Interface edits in a nanobody designed against sporulation protein SsgA

Target sequence, SsgA (possibly one domain of the protein): MERPVSVVEHELELNLVLSPEHSVPVPARLSYGSHDPYAVYVTFHLDTGNPVTWVFARELLVEGTFRPCGQGDVRIWPTRSGRRSVLCLALSSPAGDALLEAPLPAVAAWLERAHRLVPPGSEMSTLDMDGSLAELLA

Starting nanobody sequence: EVQLVESGGGLVQPGRSLTLSCAASGFTISDMYLGWYRQAPGKQRELVAAILGGLTYYADSVKGRFTISRDNAKNSIYLQMNSLRPEDTALYYCAALDIDEGYELYWGQGTQVTVSS

The predicted pose of the binder on its target:
């Protein structure tokens, strides 16, 4: 029938920064699939029952591992937390704002897997779901 | 002693190519953040290109013209600069950071690239 969707996932722990003195660990999942090759999905569980998912441009997250980037509702930048490199995500929505810290090496390693699945520049050929139409038009 | 030493700079005409090299000693560059930065007179230092594992980054102004690479066996980082423009004139620095264990960013001394007719 349809081709199986290839997906690259990684589970990790984020820090949700509530104040300068207080942050809480939050289980999260990073997900990338060939069916939506420009986007990455971050799902995390804040409390009982209701996971929250944010969707970003894959290459925005890649840029964020190297330098501050983003605008509007999503800002991403690398920084340090103690002796460790972290990736910060500042997320804004009508429901509220969130500041999250992720382990930068873990995010980078997962992005490498995503790039192996669909290399940058190959996203459009991955989305070609109508090779029959192209053949018909030839 | 931990060092990064850049080389390969010089005076070149527009449209020509240069390869910059950065030799690391006193530490191993594998699995590190590795970057090339540049600073033109009167301007802030800017990130030109970087590599972290299999990920690469290029500033928009150099995308398609510059290529960063590394050779772990030679403990060296390279910047291939093609189709050089006068706007690329700057002092170029390499930098390294161990994102797993350290917080110390190592810098080289810089190598000058001048693109002029």
């Amino acid at each position: 029938m349809e081709r199986p969707v290839s997906v690259v996932e990684h589970e990790l722990e984020l820090n949700l920064v509530l104040s300068p003195e207080h942050s809480v660990p939050v289980p999260a999942r990073l997900s990338y699939g060939s069916h939506d090759p420009y986007a990455v999905y971050v799902t995390f569980h804040l409390d009982t029952g209701n996971p929250v998912t944010w969707v970003f441009a894959r290459e925005l997250l890649v840029e964020g591992t190297f330098r501050p980037c983003g605008q509007g509702d999503v800002r991403i930048w690398p920084t340090r937390s103690g002796r460790r490199s972290v990736l910060c995500l500042a997320l804004s929505s009508p429901a509220g704002d969130a500041l999250l810290e992720a382990p930068l090496p873990a995010v980078a390693a997962w992005l490498e897997r995503a790039h192996r699945l669909v290399p940058p520049g190959s996203e459009m050929s991955t989305l070609d779901m109508d090779g029959s139409l192209a053949e018909l038009l030839a | 002693e931990v060092q990064l030493v850049e080389s390969g700079g010089g005076l070149v005409q527009p449209g020509r190519s240069l390869t910059l090299s950065c030799a690391a000693s006193g530490f191993t560059i594998s699995d590190m953040y590795l970057g090339w930065y540049r600073q033109a007179p009167g301007k802030q230092r800017e990130l030109v290109a970087a590599i972290l594992g299999g990920l690469t980054y290029y500033a928009d102004s150099v995308k398609g013209r510059f290529t960063i690479s590394r050779d772990n066996a030679k403990n060296s980082i390279y910047l291939q600069m093609n189709s050089l423009r006068p706007e690329d004139t700057a002092l170029y620095y390499c930098a390294a950071l161990d994102i797993d264990e350290g917080y110390e960013l190592y810098w080289g001394q810089g190598t000058q690239v001048t693109v002029s007719s």

The starting binder sat against a largely helical surface. Its Y33 (CDR1) and A50, L52, L55 and Y57 (CDR2) surrounded target F66, while G102 and Y103 (CDR3) met target R80 on a strand. All structures and outcomes described here were predicted by a model, and none was measured. Each mutant was made from the best design at that point, called the current lead. Residues belong to the binder unless marked as the target's.

Mutant 1 combined L55K, I99Y, G102Q and Y103D. L55 had rested against target F66, A108, L111, E112 and H115, I99 had grazed target S85, L104 and P105, and G102 and Y103 had held target R80. The predicted loss was large, and the model could not place the binder reliably. Lysine may have suited the mostly nonpolar patch poorly, although no edit was isolated.

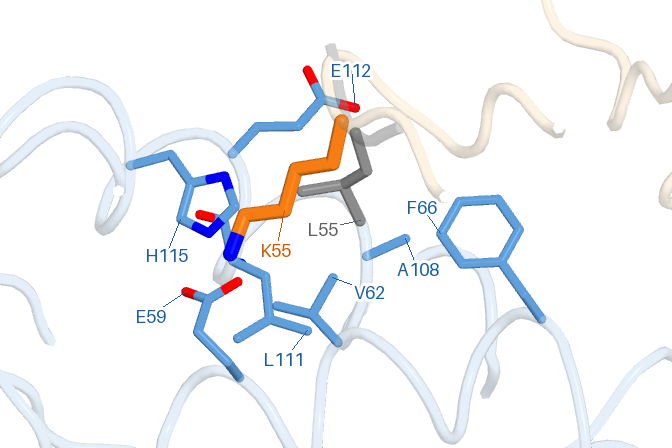
L55K overlaid on the lead's pose near target F66, A108 and L111, with the old side chain gray, the new one orange and target residues blue. The close-ups each come from a single predicted structure, whose polar contacts are dashed; only those that persist from model to model count as bonds in the text.

Mutant 2 carried only E101D, shortening a glutamate that scarcely reached target R83. It scored above the start and became the current lead. D101 formed a salt bridge with target R83, and G102 gained a backbone-to-backbone hydrogen bond to the same residue. Closer engagement of this loop probably outweighed the loss of the G54 backbone bond to target E112.

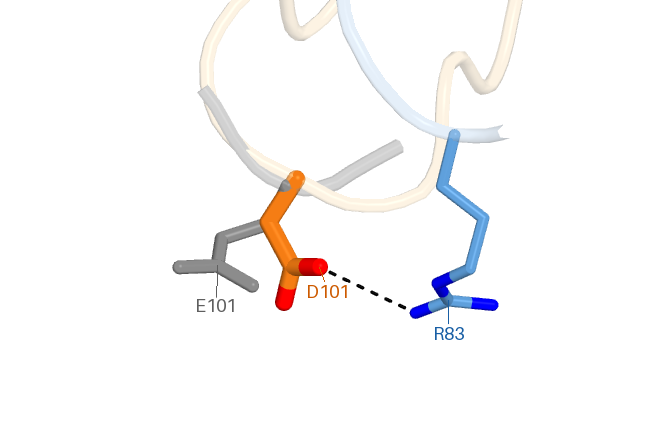
E101D beside target R83.

Mutant 3 introduced Y33F, A50S, Y57T and D100S. The first three positions had all contacted target F66, with Y57 also covering target E63 and R67, while D100 lay against target P105. By the model, this mutant was far less likely to bind, and its placement was uncertain. Thinning the nonpolar shell around target F66 was a plausible cause.

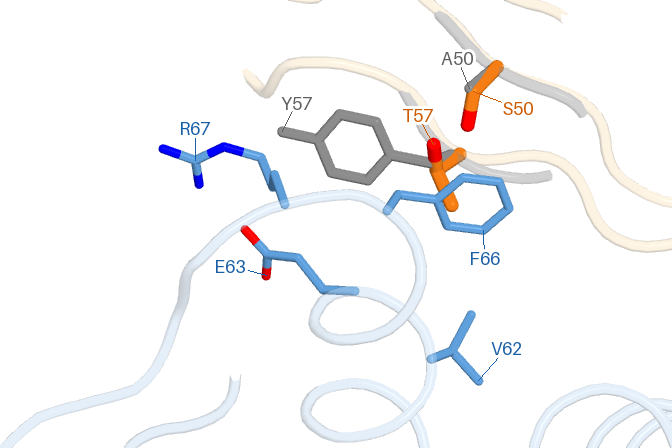
Y57T and A50S overlaid on the lead's pose near target E63, F66 and R67.

In mutant 4, L55W replaced the leucine beside target F66, while D101S, G102R and Y103V replaced residues holding target R83 and R80. Predicted binding was about unchanged, and the lead was kept. The binder adopted a different pose, however, with W55 against target E13, P25, V26 and P27, and R102 touching target L16 and hydrogen bonding to the target D97 backbone. The tie therefore said little about how these residues would suit the original site.

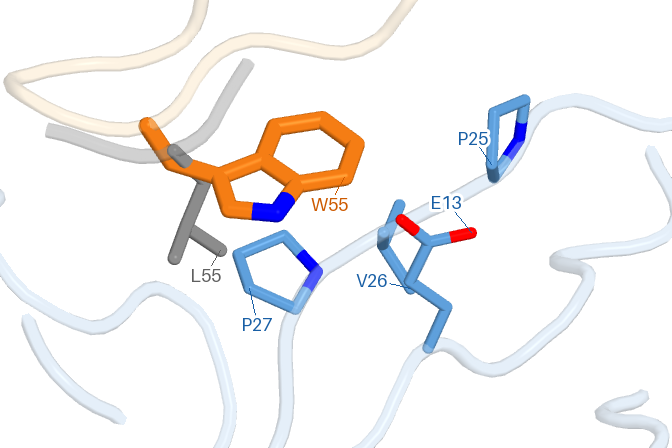
L55W near target E13, P25, V26 and P27, with the old binder overlaid on the new pose.

Mutant 5 contained G53Y, T56V, Y57E and I99Y. G53 and T56 had made only marginal contact, whereas Y57 had covered target E63, F66 and R67, and I99 target S85 and P105. It scored below the current lead. The pose shifted, with Y53 against target L104, P105 and A108, E57 paired with target R67, and Y99 on target P78 and T79. These contacts apparently did not repay the loss of the D101 and G102 bonds to target R83.

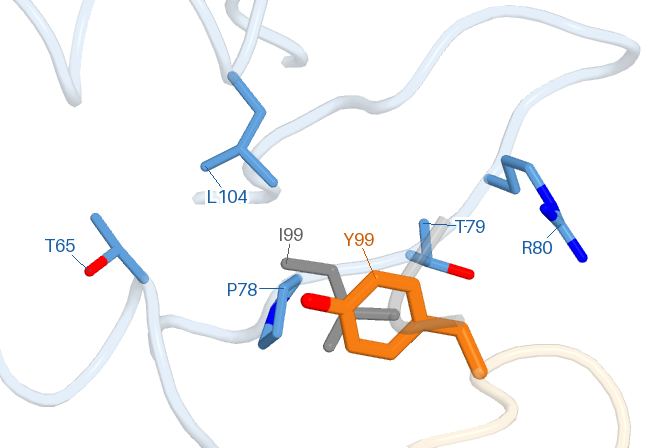
I99Y near target P78, T79 and R80, with the old binder overlaid on the new pose.

Mutant 6 paired G102T with Y103F, where glycine had bonded to the target R83 backbone and tyrosine had leaned on target R80. Together they were predicted to weaken binding greatly. F103 spread over target P78, T79 and R80, and G54 regained its bond to target E112, but T102 had no lasting contact. A branched residue may have hindered a backbone shape that glycine allowed in this pose.

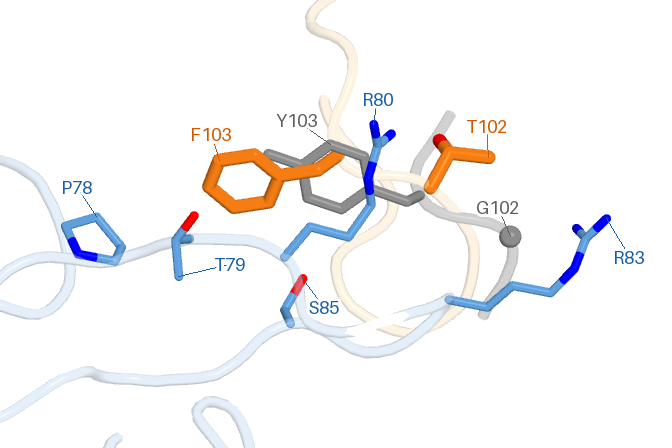
G102T and Y103F near target P78, T79, R80 and R83.

Mutant 7 brought together G53L, G54S, L97E and D101E. Both glycines had only brushed target E112, L97 had lacked a stable partner, and D101 had paired with target R83. The result was a predicted gain, and all four edits passed into the current lead. L53 lay along target A108, A109 and E112, while S54 hydrogen bonded to target E112 through backbone and side chain, although L55 lost contact with that residue. E97 and E101 formed salt bridges with target R80 and R84, respectively. Hydrogen bonds also appeared from Y33 to the target F66 backbone and from the D98 backbone to target R80. Better helix coverage and charge matching could both have contributed.

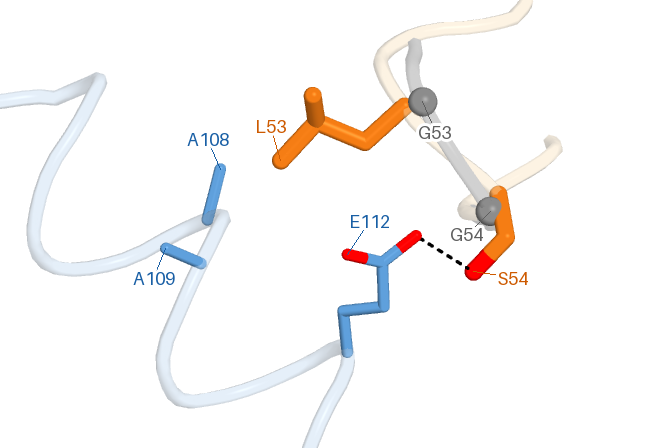
G53L and G54S beside target A108, A109 and E112.

Mutant 8 made the edits L55G and I99R. L55 had contacted target F66, A108, L111 and H115, and I99 had sat against target S85 and P105. It scored far below the current lead, with no dependable pose. Glycine presumably left the first patch unfilled, while arginine brought a long, charged chain to the second.

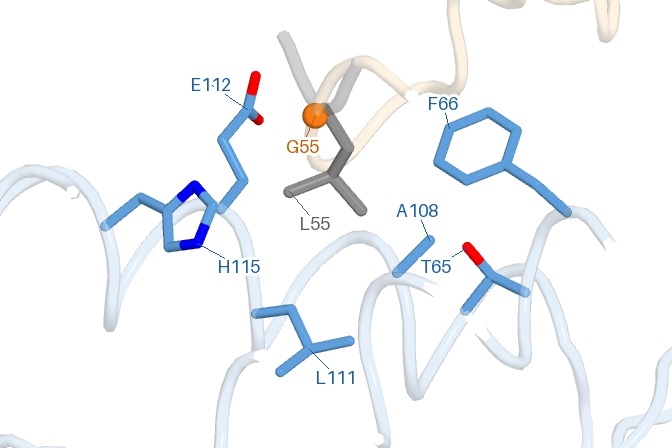
L55G overlaid on the lead's pose near target F66, A108, L111 and H115.

Mutant 9 combined L55G, Y57N, I99V and E101Y. L55 and Y57 had flanked target F66, I99 had met target S85 and P105, and E101 had paired with target R84. A large predicted loss followed, and the binder's position was unresolved. Reduced nonpolar surface and removal of the acid were both possible causes.

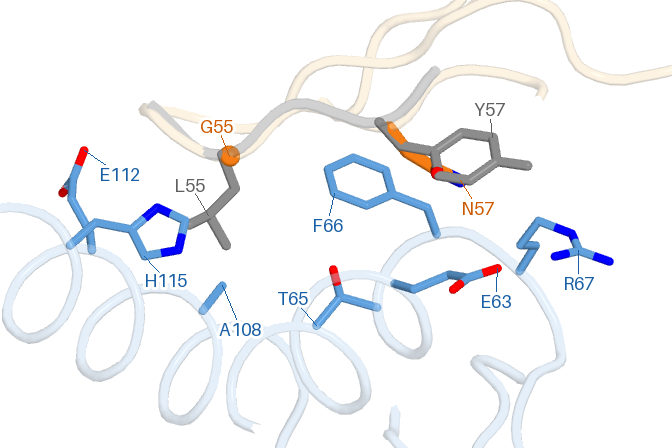
L55G and Y57N overlaid on the lead's pose near target E63, F66, R67 and A108.

In mutant 10, Y33W, L55Y and Y57D altered residues around target F66, and Y103I altered one resting on target R80. The model judged it much less likely to bind and gave no trustworthy placement. Larger rings may have crowded target F66, and aspartate may have been repelled by target E63.

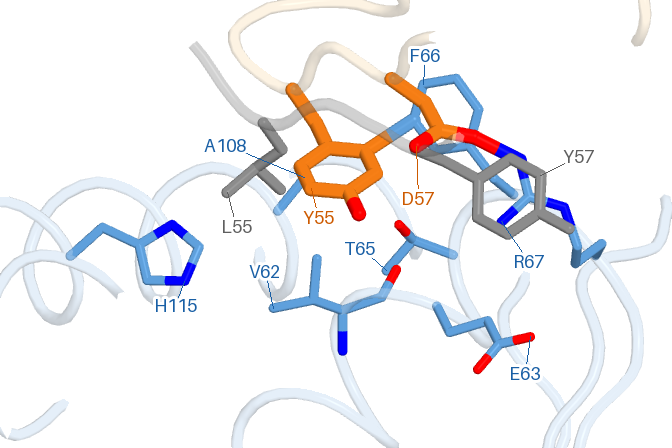
L55Y and Y57D near target E63, F66, R67 and H115.

Mutant 11 carried T56I, at the fringe of target V62 and F66, and Y103F, against target R80. It scored level with the current lead and was not retained. Both new side chains made only slight contact, and the Y33 and D98 hydrogen bonds and I99 packing against target S85 were lost. Tolerance of Y103F here pointed to G102T as the likelier problem in mutant 6, although the backgrounds differed.

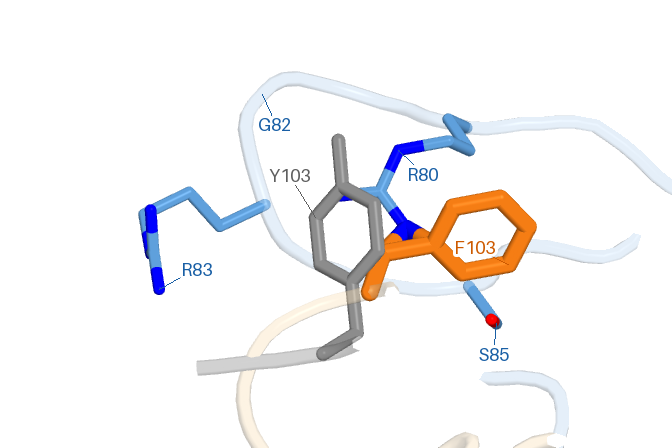
Y103F near target R80, R83 and S85.

Mutant 12 joined Y33L with E101D. Y33 had touched target F66 and bonded to its backbone, and E101 had paired with target R84. The edits were predicted to strengthen binding, making this the current lead. L33 kept the packing without the hydrogen bond, D101 paired with target R83, and I99 gained a backbone-to-backbone bond with target S85. The parallel with mutant 2 suggested that the shorter acid helped seat CDR3, but the share due to Y33L was unknown.

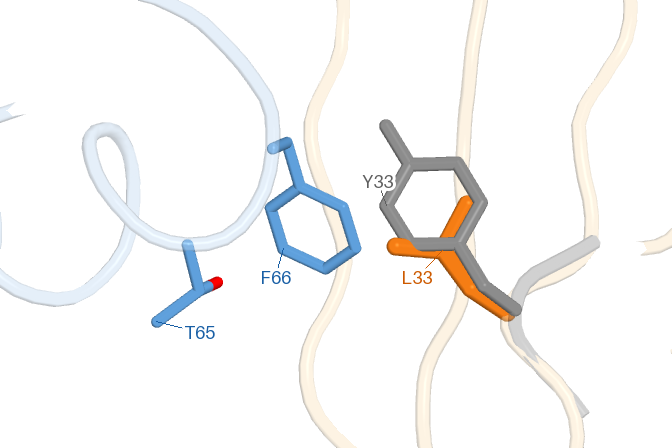
Y33L beside target T65 and F66.

Mutant 13, D101G, removed the side chain that bridged to target R83. There was no clear predicted change, so D101 stayed. G101 hydrogen bonded to target R83 through its backbone, and D100 settled against target P105. Backbone contact with this loop could apparently stand in for the salt bridge.

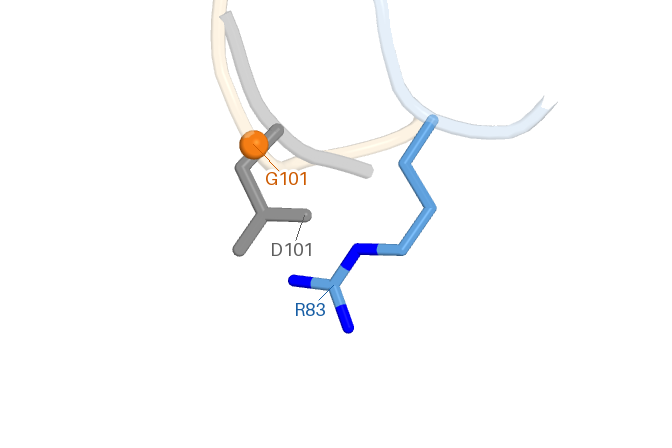
D101G beside target R83.

In mutant 14, E97N and D101E changed the acids paired with target R80 and R83. This one scored below the current lead. Neither new residue kept a consistent contact, so the likely cost was losing the salt bridges with nothing in their place.

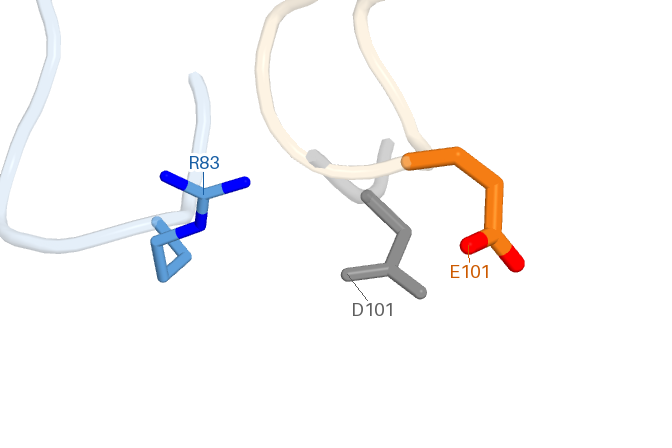
D101E beside target R83.

Mutant 15 combined I51Y, at a position that skimmed target F66, with L53K, on target A108, A109 and E112. Binding was predicted to weaken. Y51 remained peripheral and K53 kept the same neighbors, but I99 lost its backbone-to-backbone bond with target S85. The contacts at the edited positions did not explain the result.

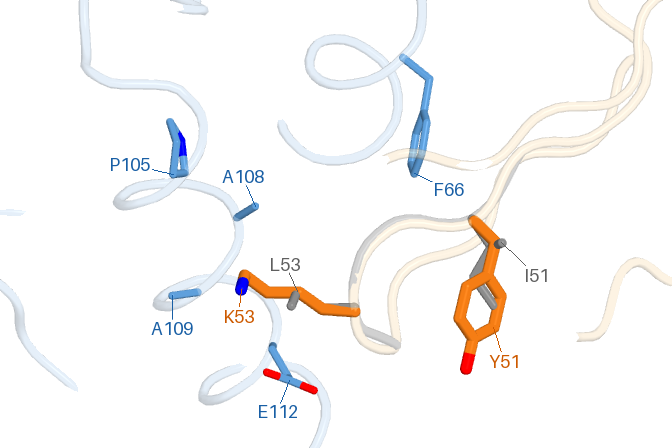
L53K and I51Y near target F66, A108, A109 and E112.

Mutant 16 introduced S54P and L55H. S54 had hydrogen bonded to target E112, and L55 had nestled among target V62, F66, A108, L111 and H115. The predicted loss was large, and no convincing pose emerged. Proline lacks both the hydroxyl and the backbone NH of serine, and histidine is more polar than leucine, so either edit could have been responsible.

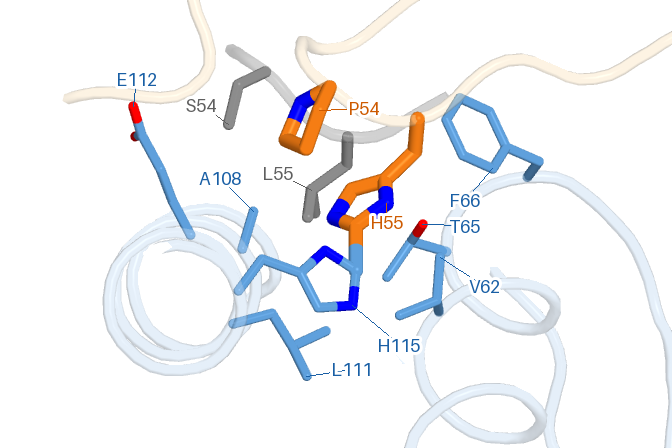
S54P and L55H overlaid on the lead's pose near target F66, L111, E112 and H115.

Mutant 17 carried I99S alone, at a residue that had packed against target S85 and P105 and bonded to the former through its backbone. By the model, it was less likely to bind. S99 hardly reached either residue, and the D101 salt bridge to target R83 disappeared. The isoleucine side chain probably helped position the surrounding stretch of CDR3.

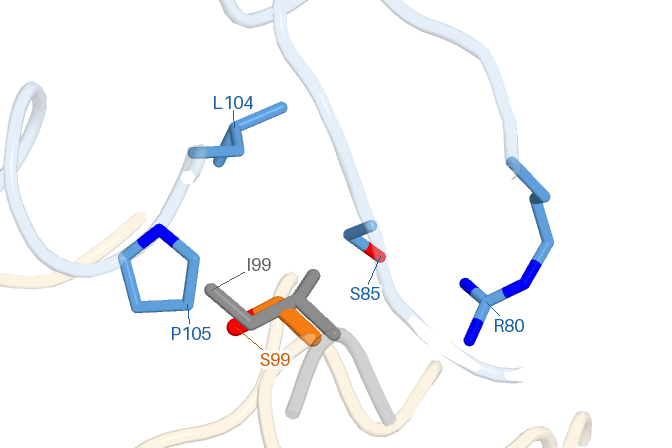
I99S near target R80, S85, L104 and P105.

The best design overall was mutant 12, which scored far above the start and had a confidently predicted interface. It differed from the start by Y33L, G53L, G54S, L97E and E101D.

Final nanobody sequence: EVQLVESGGGLVQPGRSLTLSCAASGFTISDMLLGWYRQAPGKQRELVAAILLSLTYYADSVKGRFTISRDNAKNSIYLQMNSLRPEDTALYYCAAEDIDDGYELYWGQGTQVTVSS

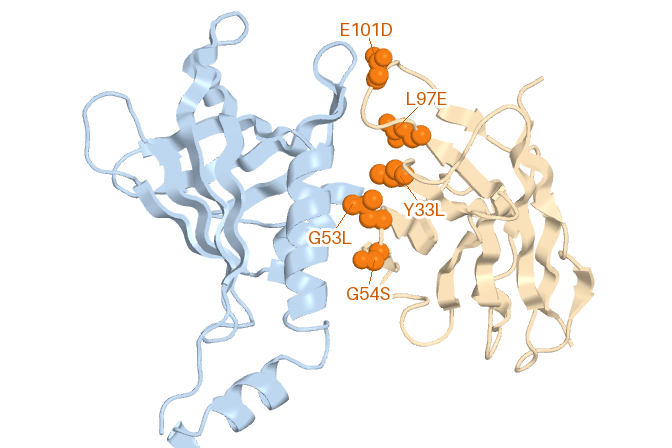
The final complex, with the target pale blue, the binder pale orange and side chains that differ from the start as orange spheres.

On the target's helices, the predictions favored a nonpolar collar around target F66, supplied by L33, A50, L52, L55 and the aromatic Y57. Next to it they favored a set that included aliphatic L53 over target A108 and A109 and a small hydrogen-bond donor, S54, at target E112. In CDR3 they favored an acid at 97 facing target R80, isoleucine at 99 against target S85 and P105, aspartate or glycine at 101 to engage target R83, and glycine at 102. Position 103 tolerated phenylalanine in one background.

The predictions argued against a small polar residue at 99, or giving up the contacts of 97 and 101 together. They also argued for leaving L55 and Y57 alone, although neither was edited in isolation: every mutant lacking Y57 scored below its lead, and every mutant lacking L55 either had no reliable pose or moved to another surface.